# Designing a minibinder against ribosomal protein bL21

The target was large ribosomal subunit protein bL21 from Cyanobacterium.

Target sequence: MTYAIIEICGKQLKVEPGRFYELDRFDLEVNEELNVDKVLLVNHDGEIHVGQPYVNGASINGTILKHSRGKKVIVYKMQPKKKTRKKRGHRQELSRLMINSISLGGNVIAQKEAEATTEAVEA

Starting binder sequence: DELEVLKRLFTIIEIVEEETDDPEELEKIAKRIQKRLQKYKGSDEETQELLQRIRRKLRRVLRKLRLKKQDERLQKQD

Computed backbone of the complex, before any changes:
Amino acid sequence: MTYAIIEICGKQLKVEPGRFYELDRFDLEVNEELNVDKVLLVNHDGEIHVGQPYVNGASINGTILKHSRGKKVIVYKMQPKKKTRKKRGHRQELSRLMINSISLGGNVIAQKEAEATTEAVEA
Amino acid sequence: DELEVLKRLFTIIEIVEEETDDPEELEKIAKRIQKRLQKYKGSDEETQELLQRIRRKLRRVLRKLRLKKQDERLQKQD
Repeated sequence: MTYAIIEICGKQLKVEPGRFYELDRFDLEVNEELNVDKVLLVNHDGEIHVGQPYVNGASINGTILKHSRGKKVIVYKMQPKKKTRKKRGHRQELSRLMINSISLGGNVIAQKEAEATTEAVEA
Repeated sequence: DELEVLKRLFTIIEIVEEETDDPEELEKIAKRIQKRLQKYKGSDEETQELLQRIRRKLRRVLRKLRLKKQDERLQKQD
């Protein structure tokens, strides 16, 4: 089993290839790839690599699957008063990130399974 | 620098302790971090406190794993 613990968007999370995660909106287009080099730990089939604070030569590759909006949050309106300037709902913007692969030392040590995705069905 | 590394080591322990079901994996990571900590002295009070906190956390984790192994032995002996 191979996974990584990464730091992204000011948070730390455990990631595995073939899984997706919802995070704060990235300024990237859908289907655009990104690489995260802030990798705190890599477990490569029982081999543990712990960073100082980041594991050198480690990275993960991901693809933006979609962008979405969270639930609308309305923090009390002041509209009954004449002097209301603004106070509108804010929706947290989110991005769904698929983890494609984990790399260590320039080599891909784990990657998601292809061919069983919705993309294969669309063909 | 030293503080930032220690903060991230603590976070790693918390994530792995909560998210892994494999006690052997948790033990490997805990021991690896324990070894890593040997090179840090704690250059100031904040760093020393965090270093002690991490060491205490690691001892707690490893103790839990040892007790788990003892329970499994007892189940086999029944």

All structures and binding outcomes here were computed, not measured.

## Helices 1 and 3

The first trial was L9→Y in helix 1, where leucine only grazed target V50 and G51. What this swap did to predicted affinity was leave it about unchanged. Tyrosine hydrogen-bonded to the G51 backbone, but contacts lost elsewhere may have offset that gain. The starting design remained the parent sequence.

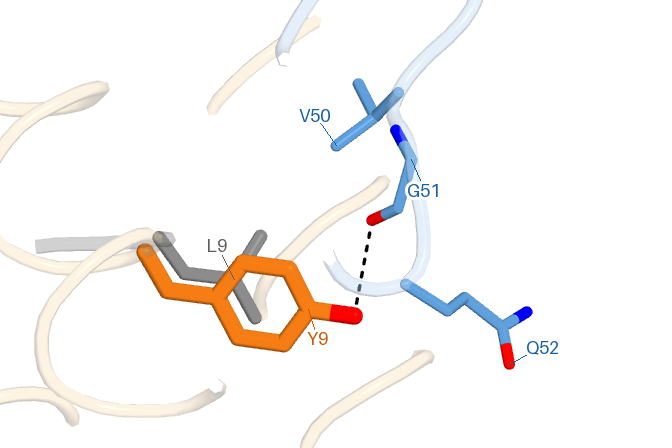
L9→Y near target V50, G51 and Q52, with the old side chain gray, the new one orange and target residues blue. Here and below, any dashes link polar atoms that lie close in one sampled model; only those that persist from model to model count as bonds in the text.

Next came I15→L, at a helix 1 residue that lay against target I5 and Q12. Once leucine was in the sequence, predicted affinity was lower. It kept I5 but lost Q12, suggesting that isoleucine's branching fitted this spot better.

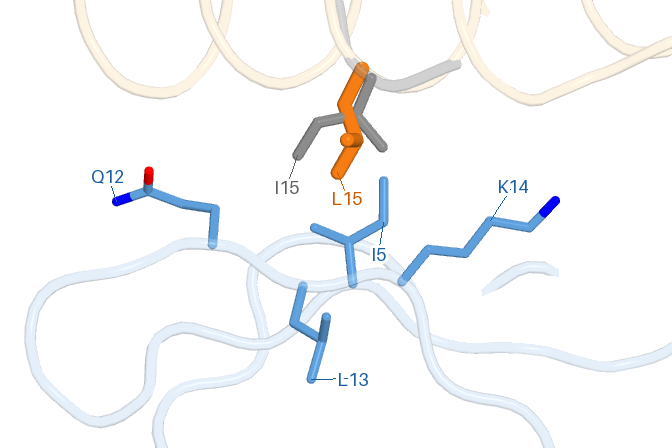
I15→L beside target I5, Q12, L13 and K14.

D71→I changed a helix 3 residue with no lasting target contact. Relative to the parent sequence, the modelled interaction was neither stronger nor weaker. Isoleucine made no steady contact either, so the added hydrophobic surface apparently had no partner.

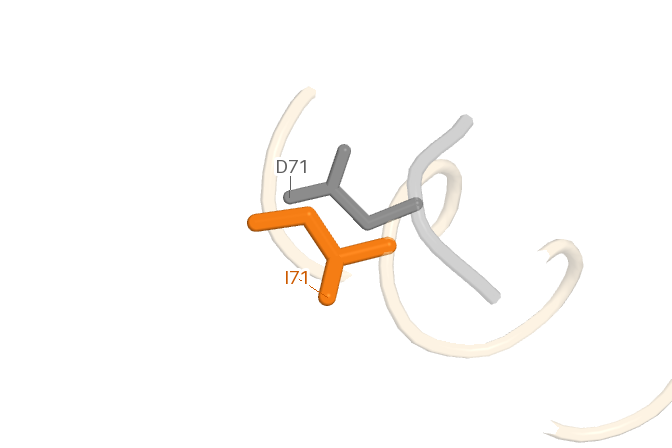
D71→I, with no target residue near enough to draw.

V5→T/I15→L paired the earlier leucine swap with a change to the helix 1 valine resting on target Q52 and P53. The effect was to lower predicted affinity. The more polar threonine held only Q52. L15 touched both I5 and Q12 this time, so a missing Q12 contact could not explain both leucine results. Threonine's own effect was not isolated.

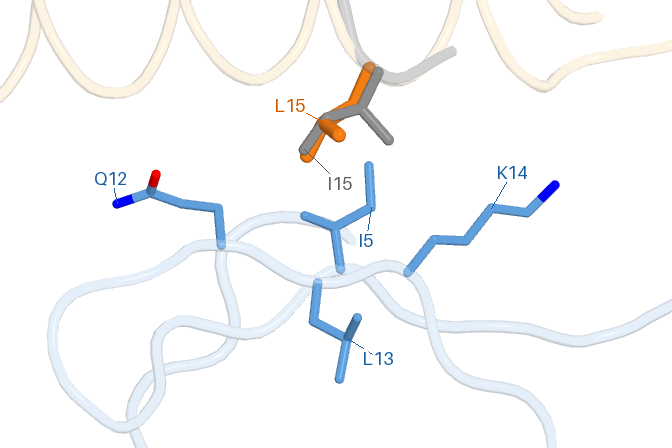
I15→L in the double swap, beside target I5, Q12, L13 and K14.

E19→Q removed the charge from a helix 1 residue lying against target K14. With glutamine in place, expected affinity stayed about level. The K14 contact survived, which suggested that it depended little on charge attraction.

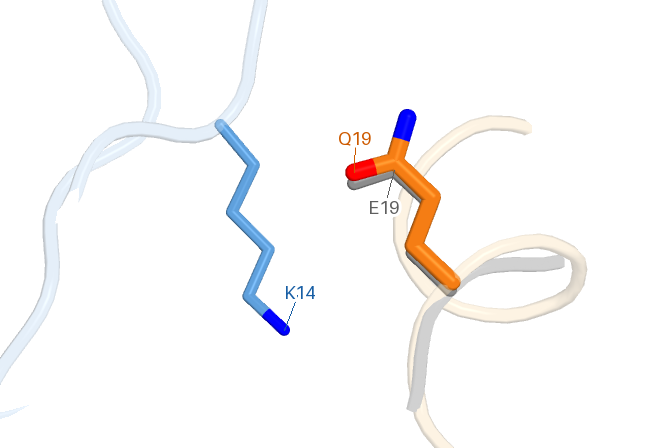
E19→Q next to target K14.

## Side chains facing the strands around target L41 and V50

R32→A/I33→V shortened neighboring residues in helix 2. Both had touched target V50, and R32 had hydrogen-bonded to the backbone of target I48. Compared with the parent sequence, predicted binding was much the same. A32 touched I48 and V33 had no steady partner, so the original contacts seemed dispensable here.

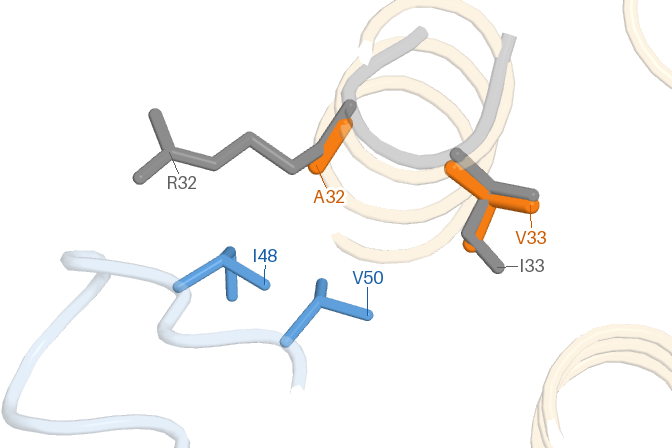
R32→A/I33→V near target I48 and V50.

I12→K replaced the helix 1 side chain nestled against target L40 and L41. This lowered predicted affinity sharply. No reliable bound arrangement emerged, probably because a charged group would have to shed water to sit among these leucines, with little to compensate.

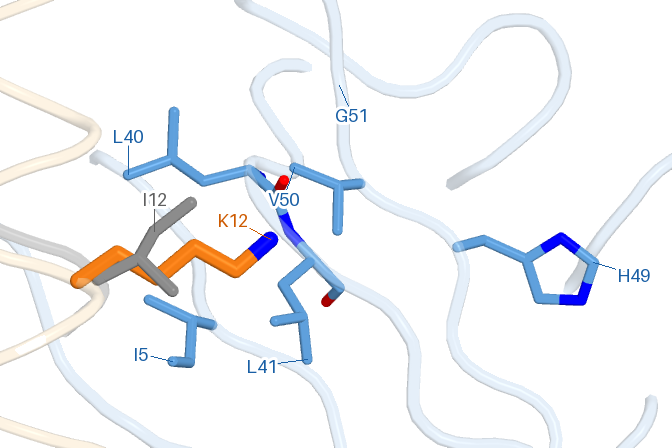
I12→K laid onto the parent's pose, near target I5, L40, L41 and V50.

I29→E changed the helix 2 residue in contact with target L41 and I48. Once glutamate was present, expected affinity was far lower. Again the complex could not be modelled with confidence. This nonpolar surface likely tolerated a negative charge as poorly as a positive one.

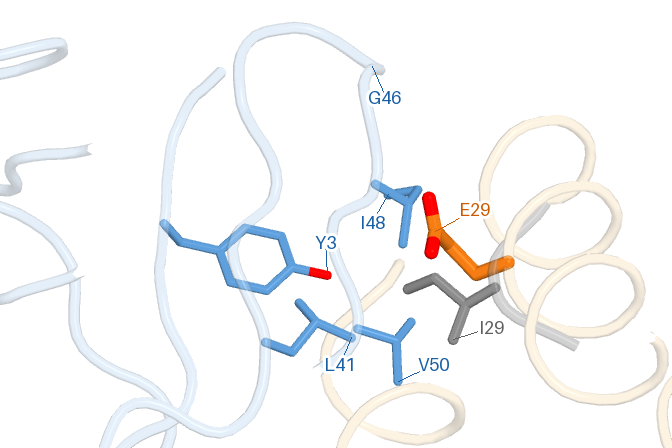
I29→E laid onto the parent's pose, near target Y3, L41, I48 and V50.

R36→T shortened a helix 2 residue that had hydrogen-bonded to the backbone of target V50 and G51 and leaned on V50 and Q52. Against the parent sequence, the predicted interaction was stronger. Threonine kept only Q52, while binder Y40 gained a hydrogen bond to Q52 and binder E19 a backbone hydrogen bond with target K14. Other contacts lapsed, including binder I29 with target L41. Removing the long arginine may have let the helices settle differently. R36→T was carried into the new parent sequence.

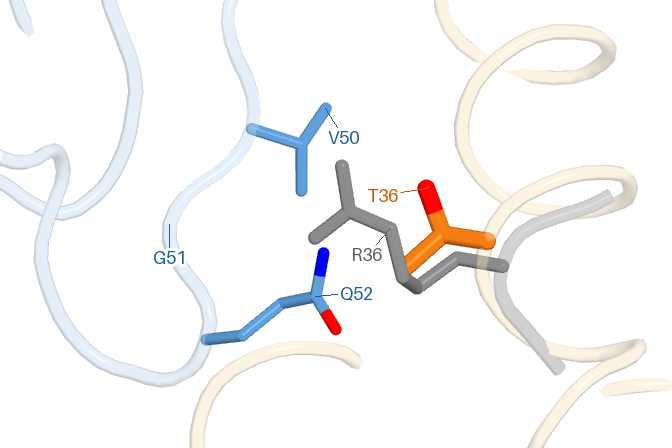
R36→T beside target V50, G51 and Q52.

## Helix 1 and outlying positions

R8→I replaced a helix 1 arginine that formed a salt bridge with target E7, hydrogen-bonded to Y54 and lay across L40 and P53. The swap reduced predicted affinity. Isoleucine preserved the L40 and P53 contacts but neither polar bond, so arginine's charged tip probably mattered as well as its nonpolar stem.

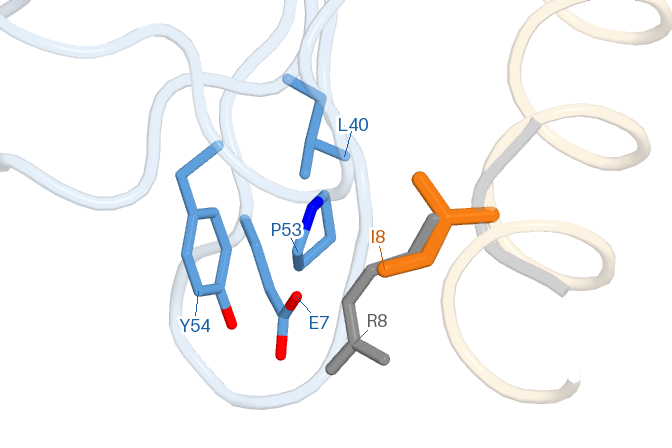
R8→I among target E7, L40, P53 and Y54.

L74→A trimmed a helix 3 residue that had no persistent target partner. With alanine there, computed affinity was essentially unchanged. It had no partner either, consistent with this part of the helix lying outside the interface.

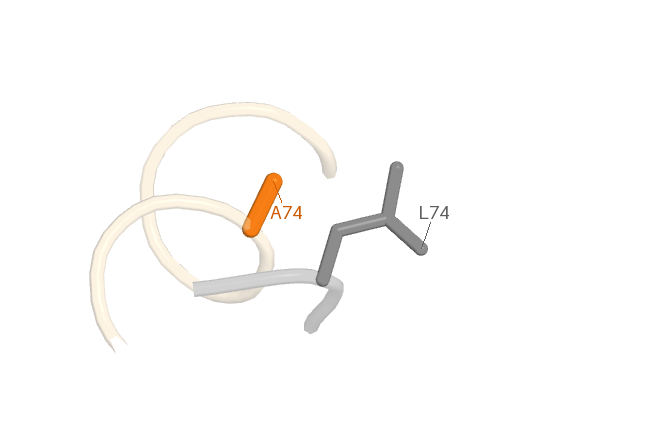
L74→A, with no target residue within drawing range.

L9→K/T11→E put charges into helix 1, where L9 had brushed target V50 and G51 and T11 had touched Q12. Relative to the parent sequence, the modelled interaction was much weaker. K9 hydrogen-bonded to the G51 backbone and E11 still touched Q12, while binder E19 lost its backbone bond with target K14 and binder T36 left Q52. These modest changes did not explain so large a drop. Partly burying charges may have been costly, but neither swap was tested alone.

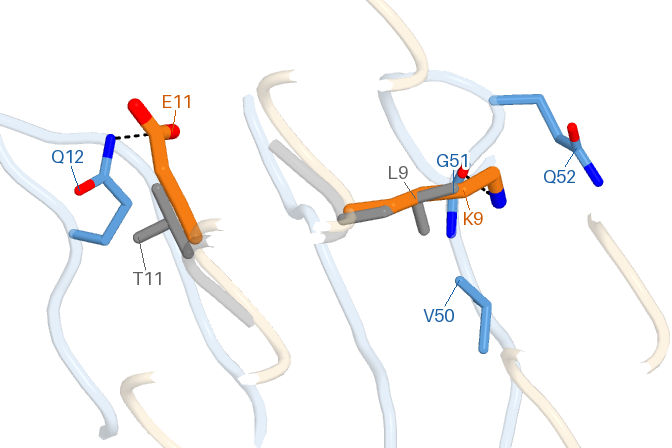
L9→K/T11→E near target Q12, V50, G51 and Q52.

I12→V/T20→V altered the helix 1 isoleucine on target L40 and L41 and a loop threonine that skimmed target Y3. Together they raised predicted affinity. V12 retained both leucines and added target I5, while V20 only brushed Y3 and K14. Binder E25 regained packing against Y3, although E19's backbone bond disappeared. Valine may have seated helix 1 more snugly, but the credit belonged to the pair. Both swaps joined the parent sequence.

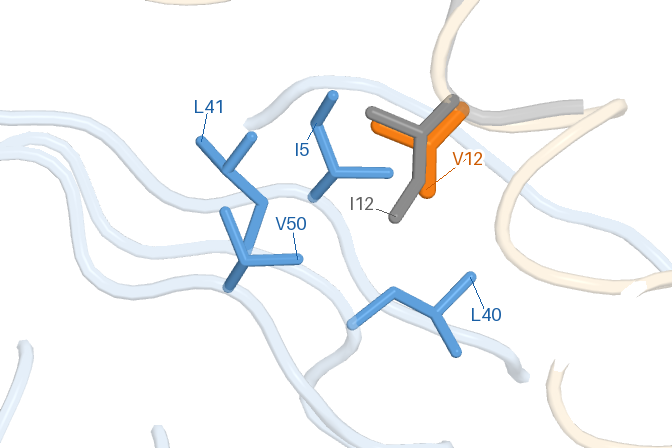
I12→V against target I5, L40, L41 and V50.

## The surface around target L40 and G51

R8→Y/V12→L changed the arginine bonded to target E7 and Y54 and the valine touching I5, L40 and L41. Once both were in, expected affinity was lower. Y8 hydrogen-bonded to E7 and Y54 and still covered L40 and P53, but could not form a salt bridge. L12 lost L40. The missing charge, the larger side chain at 12, or both could have been responsible.

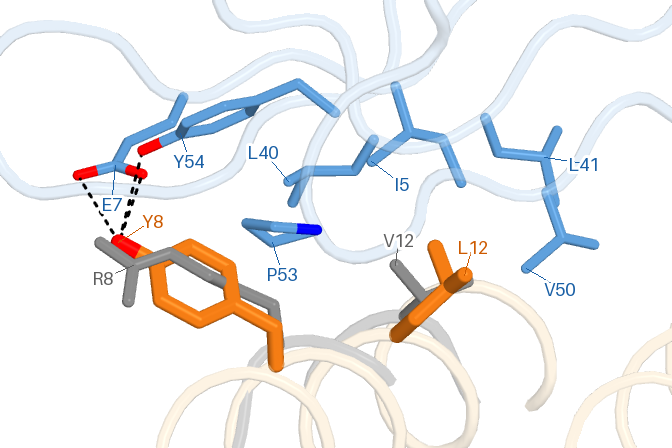
R8→Y/V12→L among target I5, E7, L40, L41, P53 and Y54.

L9→Y/R32→A revisited the leucine grazing target V50 and G51 and the arginine now resting on I48 and V50. Compared with the parent sequence, predicted binding was weaker. Y9 lay against V50 and G51 and bonded to the G51 backbone, A32 kept only I48, and binder Y40 lost its hydrogen bond to target Q52. Each swap had appeared in an earlier neutral trial, so the cost may have come from combining them or from the changed parent.

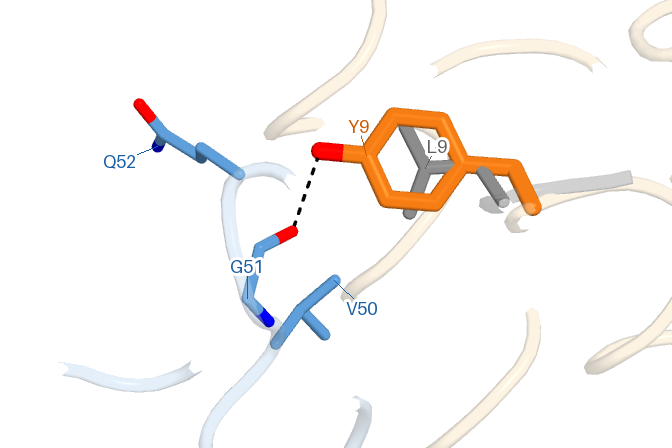
L9→Y in the double swap, near target V50, G51 and Q52.

R8→N/V12→Y replaced the salt-bridge partner of target E7 and the valine set against I5, L40 and L41. This pair decreased predicted affinity. The binder shifted: N8 hydrogen-bonded to the backbone of target L40, G51 and P53, while Y12 left L40 and bonded to target Y3. The salt bridge vanished, as did binder E25's hydrogen bond to Y3. Tyrosine's bulk may have forced the move, though it was never separated from the loss of arginine.

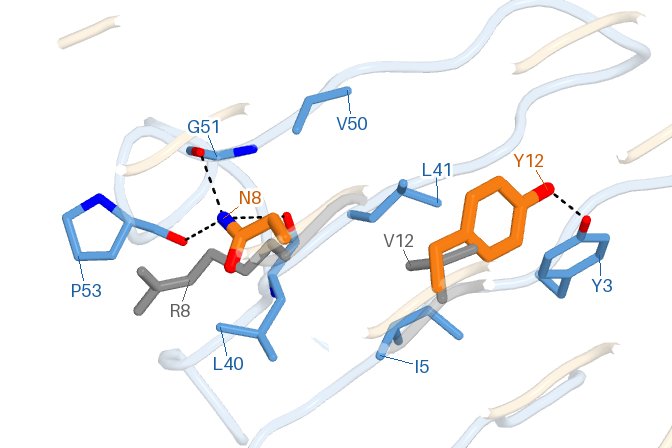
R8→N/V12→Y with the old binder laid onto the new pose, near target Y3, I5, L40, L41, G51 and P53.

## What this target wants

The best design by prediction carried I12→V/T20→V/R36→T and had a confidently modelled interface.

Final binder sequence: DELEVLKRLFTVIEIVEEEVDDPEELEKIAKRIQKTLQKYKGSDEETQELLQRIRRKLRRVLRKLRLKKQDERLQKQD

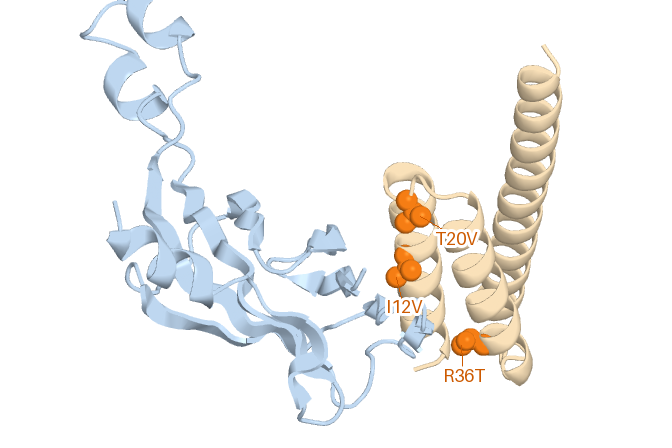
The final complex, with the target pale blue, the binder pale orange and side chains changed from the start as orange spheres.

The predictions favored a nonpolar center, with binder V12 on target I5, L40 and L41, binder I15 on I5 and Q12, and binder I29 on I48. Compact, beta-branched side chains suited positions 12 and 15. At the edge, they favored arginine at binder position 8, pairing with target E7 and Y54, and threonine over arginine at 36. Binder E25 supplied hydrogen bonds to target Y3 and N43, and binder K39 and Y40 to Q52, although these residues were never varied. Positions 19, 71 and 74 tolerated the swaps tried.

The predictions argued most strongly against charge at binder position 12 or 29, and against lysine at 9 together with glutamate at 11. They also disfavored leucine at 15 and every variant lacking R8, including those with a larger side chain at 12. Extra hydrogen bonds did not reliably improve predicted binding, so close nonpolar fit and the salt bridge to target E7 appeared to be the features to preserve.